Mutating an antibody Fv against a bacterial ferredoxin-type domain

An aspartate, set in a loop just beyond a cysteine, a proline and a threonine, marks the site studied here. It belongs to a 4Fe-4S ferredoxin-type domain-containing protein from Candidatus Baumannia cicadellinicola. Nothing was tested at the bench: all structures and effects on binding are a model's predictions.

Target: MFVETVSFLNKVKYEPLMNKTQVAWINEADCIGCTKCIQLCPVNAIIGTRKAVHTVVRDLCTGCARCIYPCPTDCVVMR

Starting Fv: VH: QVQLVESGAEVKKPGSSVKVSCKASGGDLYYLRVSWVRQAPGRGLEWMGRFYYIYPIKNYAQNFPGRVTITADKSTSTVYMELRSLTSDDTAVYYCARIYGRSALDVWGQGTMVTVSS VL: AIRMTQSPSTLSASVGDRVTITCRASQTDYDYVAWYQQKPGKAPKLLIYDTDKLGSGVPSRFSGSGSGTEFTLTISSLQPDDFATYYCQQIDDDGYWTFGQGTRLEIK

In silico complex, binder last:
């Protein structure tokens, strides 16, 4: 697990993966590829590039829900 | 199939507020996203704000600074738009519409005429 | 927010004509433009979403195209039922929605 690499660029709190009950999920049909969710993910669990749909890597996601608020199309949910 | 039914026409005095309701029915409403759009007589469409039903996340157009509040009542599947500090320039038909996919509005309410006059 | 400017503002055409309405965005961002048809006294109806995808129940004579800052709606063979006002619409990075000012299509 590359926890140190994931948190390297952001001084944000990291929660253990073992404590999550829900993780972020991106409805790709609603995603415009704005990259705002990647920019806020403290553990770099989201893959995508500008104008391409984005996907959450479930095993990396801590369930912090920070990616929900900035989404311009409201395509992110916790499940 | 989702349907949106809006509240009836209203006549308001300047300085007052109006609250338009939008009742959603049919289909799966869990992930409902709604936009509010208005149209003054003889004018074009003007976006007012959007609402994400499951997480009450709201974005408001900057043309209505501090005047718009969007809320919902999940027990009745109803979304509300309140516009405060009304002037005659707010005379318009107010629509709610379901957001489909990335940005499209595929299901529209019938519209609510709000008339602001002395 | 993105400004959307439609041209022409008014268009007169005959039944059977091919007509094109243009929508220009003030900046290049996303190619997810929607087009709407609105008749007097009625709510708008979705014609095109995601720039080139046909809405449910929309006749195939309607088509959309474009990228970057220029988007078009085309009616391949104008019918009497197509008399209406047409609006384009886009969304920006911050979730702000912008409509074009509208194009009124008059059928002679």
């Amino acid at each position: 697990m590359f926890v140190e690499t994931v948190s390297f660029l952001n001084k944000v709190k990291y929660e253990p993966l073992m404590n999550k009950t829900q993780v972020a999920w991106i409805n790709e049909a609603d995603c415009i590829g704005c990259t705002k969710c990647i920019q806020l993910c403290p553990v770099n669990a989201i893959i995508g590039t500008r104008k391409a749909v984005h996907t959450v890597v479930r095993d990396l996601c801590t369930g912090c829900a920070r990616c929900i608020y900035p989404c311009p199309t409201d395509c992110v949910v916790m499940r | 199939q989702v349907q949106l039914v809006e509240s009836g026409a209203e006549v308001k005095k300047p300085g007052s507020s109006v609250k338009v309701s939008c009742k959603a029915s049919g289909g799966d409403l869990y992930y409902l996203r709604v936009s509010w759009v208005r149209q003054a007589p003889g004018r074009g469409l003007e976006w007012m704000g959007r609402f994400y039903y499951i997480y009450p996340i709201k974005n408001y157009a900057q043309n209505f600074p501090g005047r718009v509040t969007i809320t919902a009542d999940k027990s009745t599947s109803t979304v509300y738009m309140e516009l405060r500090s009304l002037t005659s320039d707010d005379t318009a038909v107010y629509y709610c519409a379901r957001i489909y996919g990335r940005s499209a509005l595929d299901v529209w309410g019938q519209g609510t005429m709000v008339t602001v006059s002395s | 927010a993105i400004r959307m400017t439609q041209s022409p503002s008014t268009l007169s055409a005959s039944v059977g004509d091919r007509v094109t309405i243009t929508c220009r965005a003030s900046q290049t961002d996303y190619d997810y433009v929607a087009w709407y048809q609105q008749k007097p006294g009625k709510a708008p109806k979705l014609l095109i979403y995601d720039t080139d995808k046909l809405g449910s129940g929309v006749p195939s004579r309607f088509s959309g195209s474009g990228s970057g800052t220029e988007f078009t709606l085309t009616i391949s063979s104008l019918q009497p039922d197509d008399f209406a006002t047409y609006y384009c619409q886009q969304i920006d990075d911050d979730g702000y929605w912008t409509f074009g000012q509208g194009t009124r299509l008059e059928i002679k």

Numbering is sequential along each chain, not by an antibody scheme. Antibody residues are labelled heavy or light, and the template is the best design at each point.

At the start, heavy R33, R50 and Y52 surrounded that aspartate, target D74. Heavy Y55 lay across target I68 and V77, and heavy R102 followed the target backbone from E28 to I32. Light Y30 and Y32 covered target I32, while light D29, D93 and D94 paired with target R50 and K36.

Introduced together, Y to F at heavy position 31 and D to I at light position 92 produced a predicted loss in binding. Heavy Y31 had rested on target V77, and light D92 had grazed target I32 and P72. The mutant could not be placed reliably, so its contacts offered no explanation, and the starting design remained the template.

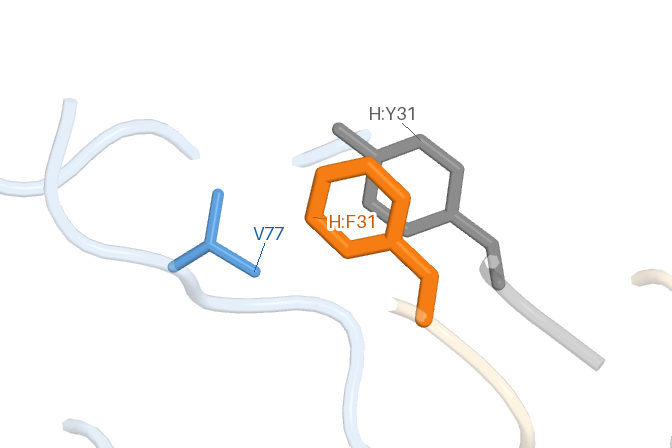
Y to F at heavy position 31 beside target V77, with the old side chain gray, the new one orange and target residues blue. Each close-up shows one of several predicted models, with close polar atoms joined by dashes; the description keeps to bonds found in a majority of the models.

Following Y to F at heavy position 52 and P to S at heavy position 56, the target was predicted to be bound better. Heavy F52 kept the tyrosine's contact with target D74 and also reached V77, while heavy position 56 made no lasting contact in either form. Dropping the hydroxyl may have let the ring settle against the valine, though the serine could also have relaxed the loop. Both mutations entered the template.

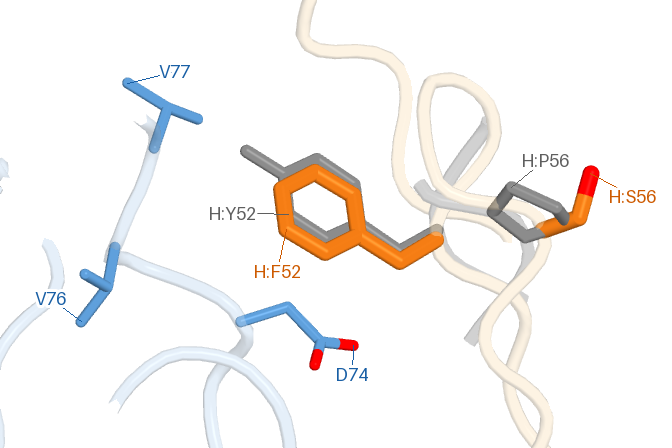
Y to F at heavy position 52 and P to S at heavy position 56, with target D74, V76 and V77.

Y to E at heavy position 30, with D to N at light position 92, appeared neutral in the model. Heavy Y30 had only brushed target M78, and the glutamate lost that touch. Light N92 stayed at the fringe of target I32 and P72. Neither position seemed to bear much load, and the template stood.

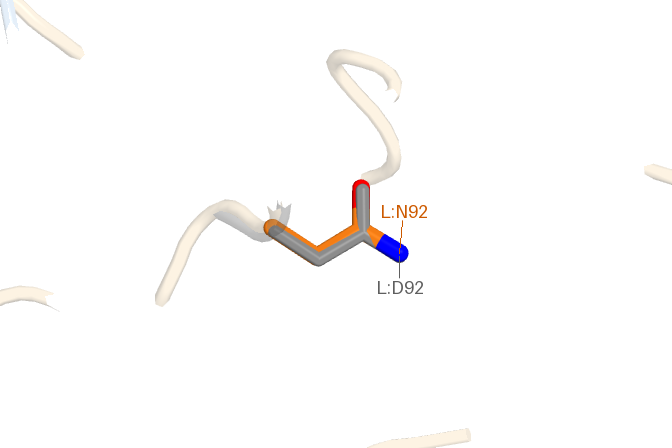
D to N at light position 92, with no target residue near enough to draw.

Y to S at heavy position 31 plus Y to H at light position 30 tied with the template in predicted binding. The serine gave up target V77. The histidine kept target I32 but lost C34, K51 and the hydrogen bond to R50. Heavy R50 and I57 gained contact with target D74 and I68, respectively, which may have compensated. The pair was not kept.

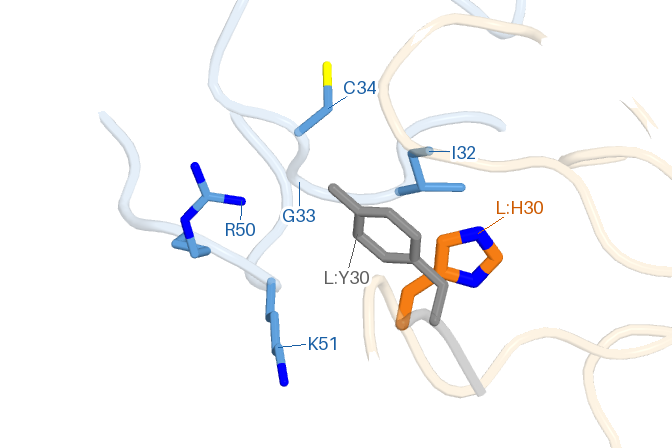
Y to H at light position 30, with target I32, C34, R50 and K51.

A to R at heavy position 104 produced no net change in computed binding. Neither side chain engaged the target, so the added charge had no partner there. Heavy R102 lost a hydrogen bond to the backbone of target A29 without evident cost, and the template kept its alanine.

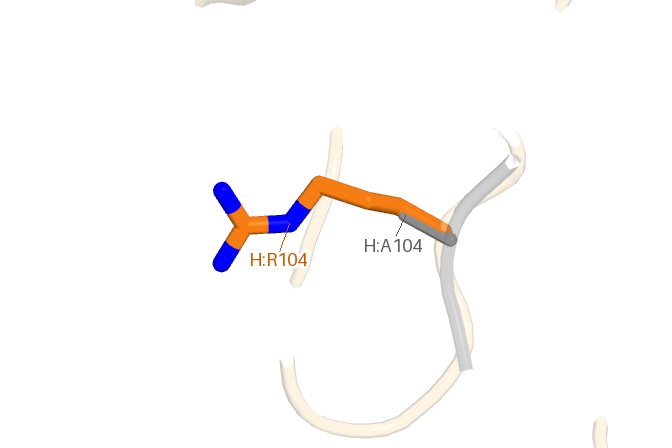
A to R at heavy position 104, with no target residue close enough to show.

After F to R at heavy position 52, the target was expected to be bound worse. The arginine hydrogen-bonded to the backbone of target D74 and V76, but formed no salt bridge and lost V77. New hydrogen bonds do not guarantee a gain, because polar groups must shed water to make them. An aromatic ring probably suited this partly nonpolar spot better, and heavy F52 stayed.

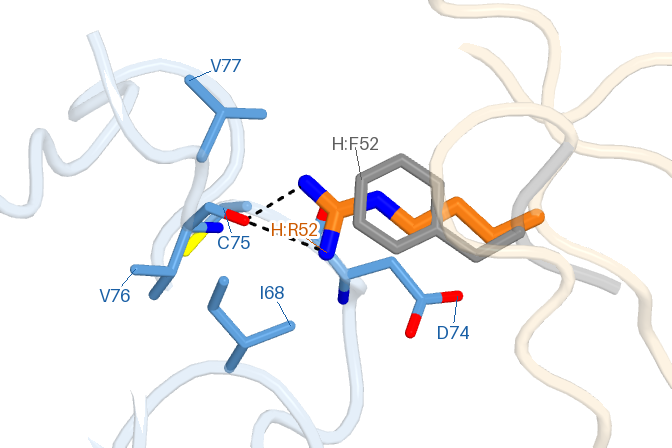
F to R at heavy position 52, with target I68, D74, V76 and V77.

I to R at heavy position 99 appeared to boost binding in the model. The isoleucine had made no steady contact, whereas the arginine formed a salt bridge with target D74 and a hydrogen bond to the backbone of T73. Heavy Y31 also picked up target N27, D30 and the backbone of D74. The long cationic side chain apparently could reach the acid from this position in CDR-H3, and the mutant became the template.

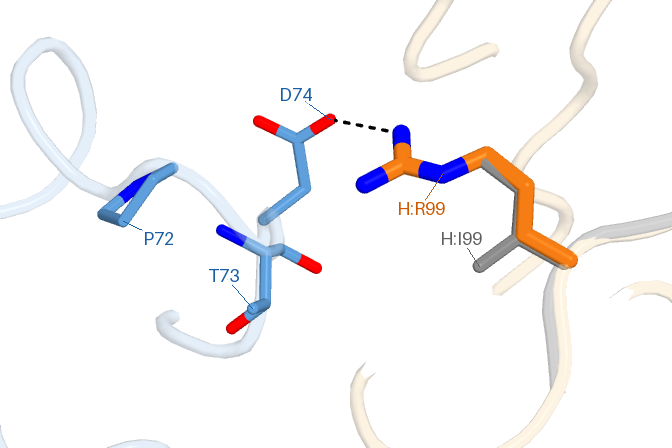
I to R at heavy position 99, the old binder laid onto the new pose, with target P72, T73 and D74.

D to E at light position 92 came out even with the template in predicted binding. The longer acid still only skimmed target I32 and P72, suggesting that extra reach found nothing useful. The aspartate was retained.

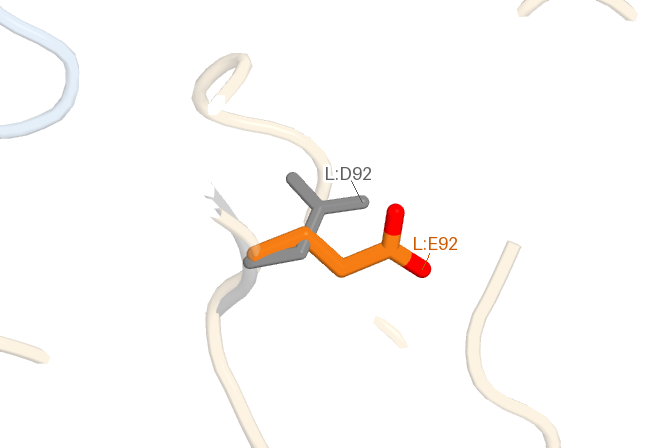
D to E at light position 92, with no target residue within drawing range.

Introduced into the template, R to K at heavy position 102 left modelled binding about where it was. The lysine lost the hydrogen bond to the backbone of target E28, but kept those to A29 and C31 and still lay along D30 and I32. Either long, positive donor seemed to serve this run of carbonyls. The template kept its arginine.

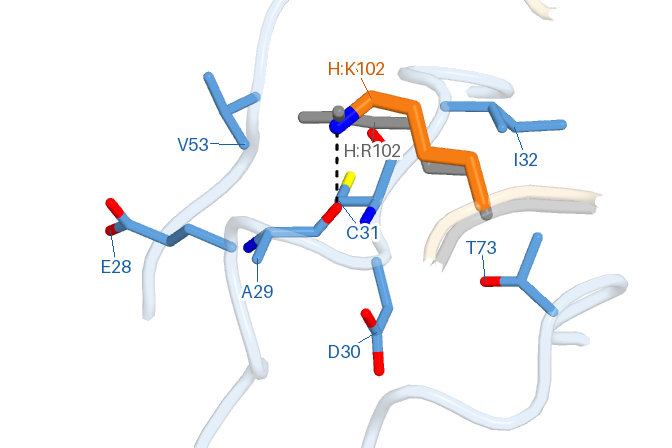
R to K at heavy position 102, with target E28, A29, D30, C31 and I32.

Following R to P at heavy position 99 and G to R at light position 95, the target was predicted to be held less well. The proline lost the links to target T73 and D74, and heavy Y31 lost its newer contacts. Light R95 lay against target Y69 and P72 and hydrogen-bonded to the Y69 backbone, where the glycine had hardly reached P72. The missing salt bridge was a plausible cause, although the paired mutations could not be separated. Neither was kept.

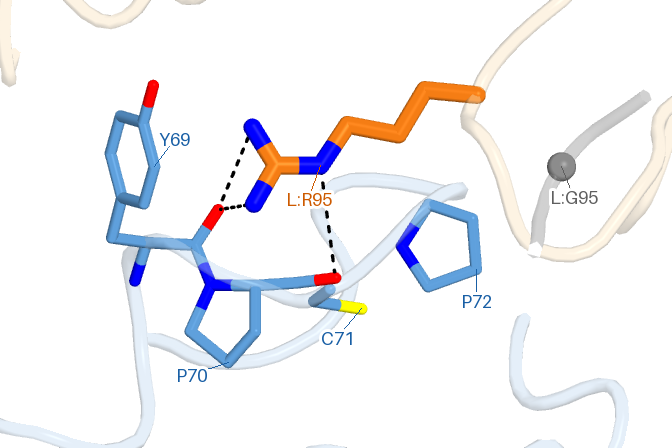
G to R at light position 95, with target Y69, P70, C71 and P72.

R to D at heavy position 50 appeared to compromise predicted binding severely. The arginine had bridged to target D74, rested on P72 and hydrogen-bonded to the backbone of C71. No trustworthy pose emerged for the mutant. An aspartate would likely both forfeit those interactions and repel target D74, and the template was unchanged.

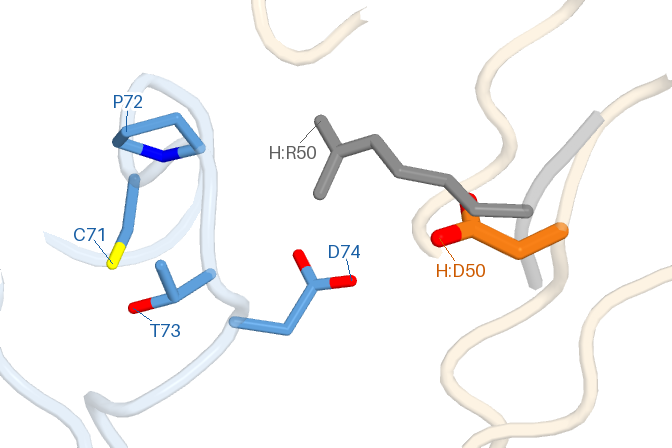
R to D at heavy position 50, the mutant laid onto the earlier pose, with target C71, P72, T73 and D74.

Y to I at heavy position 55 left the template with a large predicted advantage. The isoleucine still touched target I68 and V77, and now D74, but could not hydrogen-bond to the backbone of M78. Heavy Y31 also lost its newer contacts. Hydrophobic bulk alone seemed insufficient where the tyrosine had supplied both a flat ring and a hydroxyl, so heavy Y55 stayed.

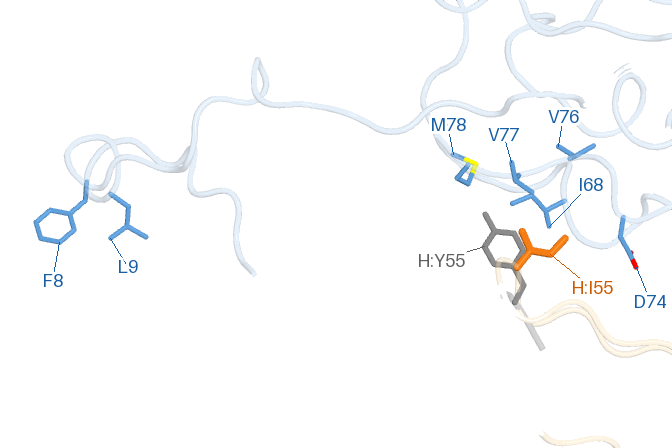
Y to I at heavy position 55, with target I68, D74, V77 and M78.

A to R at heavy position 104, this time with V to L at light position 33, produced no net change in predicted binding, and the template stood. Neither position engaged the target before or after. Heavy Y31 again let go of target N27, D30 and D74, which suggested that those contacts were dispensable.

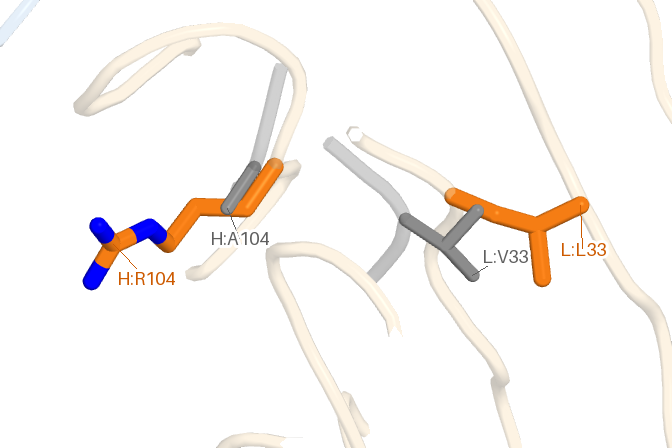
A to R at heavy position 104 and V to L at light position 33, with no target residue near enough to draw.

With Y to F at heavy position 53 and I to T at heavy position 54, the target was expected to be bound as well as before. Although in CDR-H2, neither position held the target with its old or new side chain, which probably explained the tolerance. The template was retained.

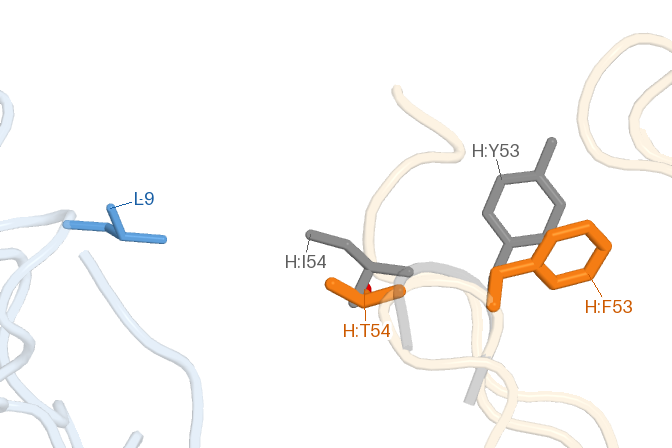
Y to F at heavy position 53 and I to T at heavy position 54, with target L9.

W to L at light position 97 appeared to improve binding in the model. Neither residue made a lasting target contact. The backbone of light D93 gained a hydrogen bond to target K36, while heavy Y31 shed its newer contacts. The smaller side chain may have let CDR-L3 shift, but the contacts did not establish a cause. The leucine joined the template.

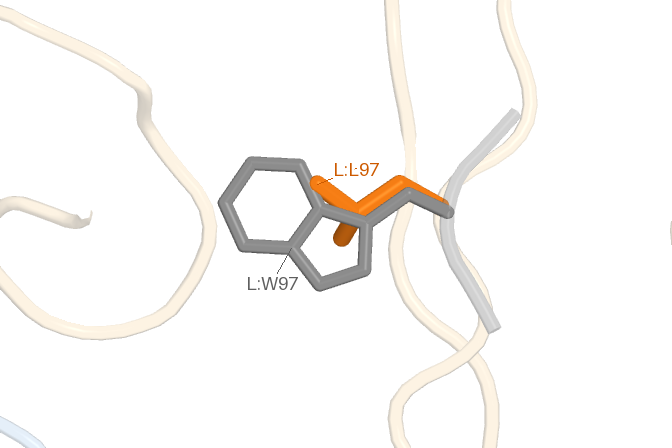
W to L at light position 97, with no target residue close enough to show.

R to G at heavy position 50 plus I to V at heavy position 57 gave the predicted advantage to the template. The glycine lost target C71, P72 and D74, whereas the valine preserved contact with Y69. Heavy Y30 gained target V77 and M78, apparently without making up the deficit. Losing the arginine was the likelier cause, in line with the earlier aspartate mutant, and the pair was dropped.

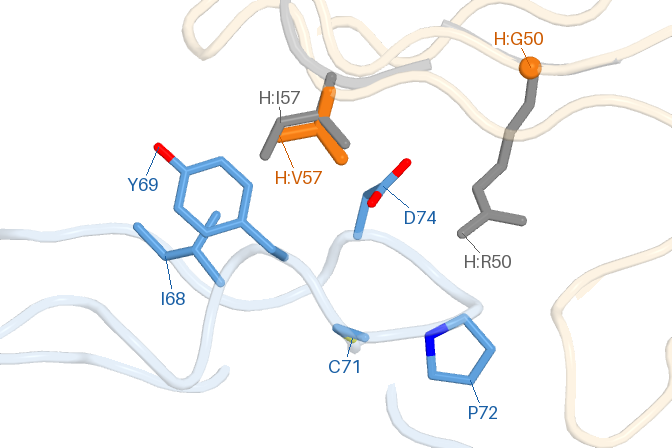
R to G at heavy position 50 and I to V at heavy position 57, with target Y69, C71, P72 and D74.

The best design therefore carried heavy F52, S56 and R99 and light L97. It was predicted to bind far better than the start, with moderate confidence in its interface.

Final Fv: VH: QVQLVESGAEVKKPGSSVKVSCKASGGDLYYLRVSWVRQAPGRGLEWMGRFFYIYSIKNYAQNFPGRVTITADKSTSTVYMELRSLTSDDTAVYYCARRYGRSALDVWGQGTMVTVSS VL: AIRMTQSPSTLSASVGDRVTITCRASQTDYDYVAWYQQKPGKAPKLLIYDTDKLGSGVPSRFSGSGSGTEFTLTISSLQPDDFATYYCQQIDDDGYLTFGQGTRLEIK

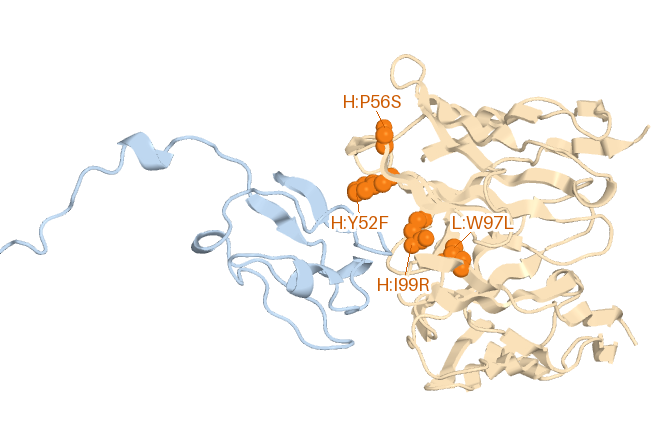
The final complex, target pale blue and binder pale orange, with side chains that differ from the start as orange spheres.

The predictions favor positive charge around target D74 and the neighbouring backbone, supplied by arginines at heavy positions 33 and 50. Arginine was also favored at heavy position 99, although its salt bridge was not among the final model's steady contacts. The target's I68 and V77 patch appears to want aromatic rings: phenylalanine at heavy position 52, and tyrosine at heavy position 55 to reach the M78 backbone. Arginine or lysine suits heavy position 102. On the light chain, rings covering target I32 and acids facing target R50 and K36 persisted, though those acids were never varied, and leucine was preferred to tryptophan at position 97. The predictions argue against removing or reversing the charge at heavy position 50, placing arginine at heavy position 52, or trading heavy Y55 for isoleucine.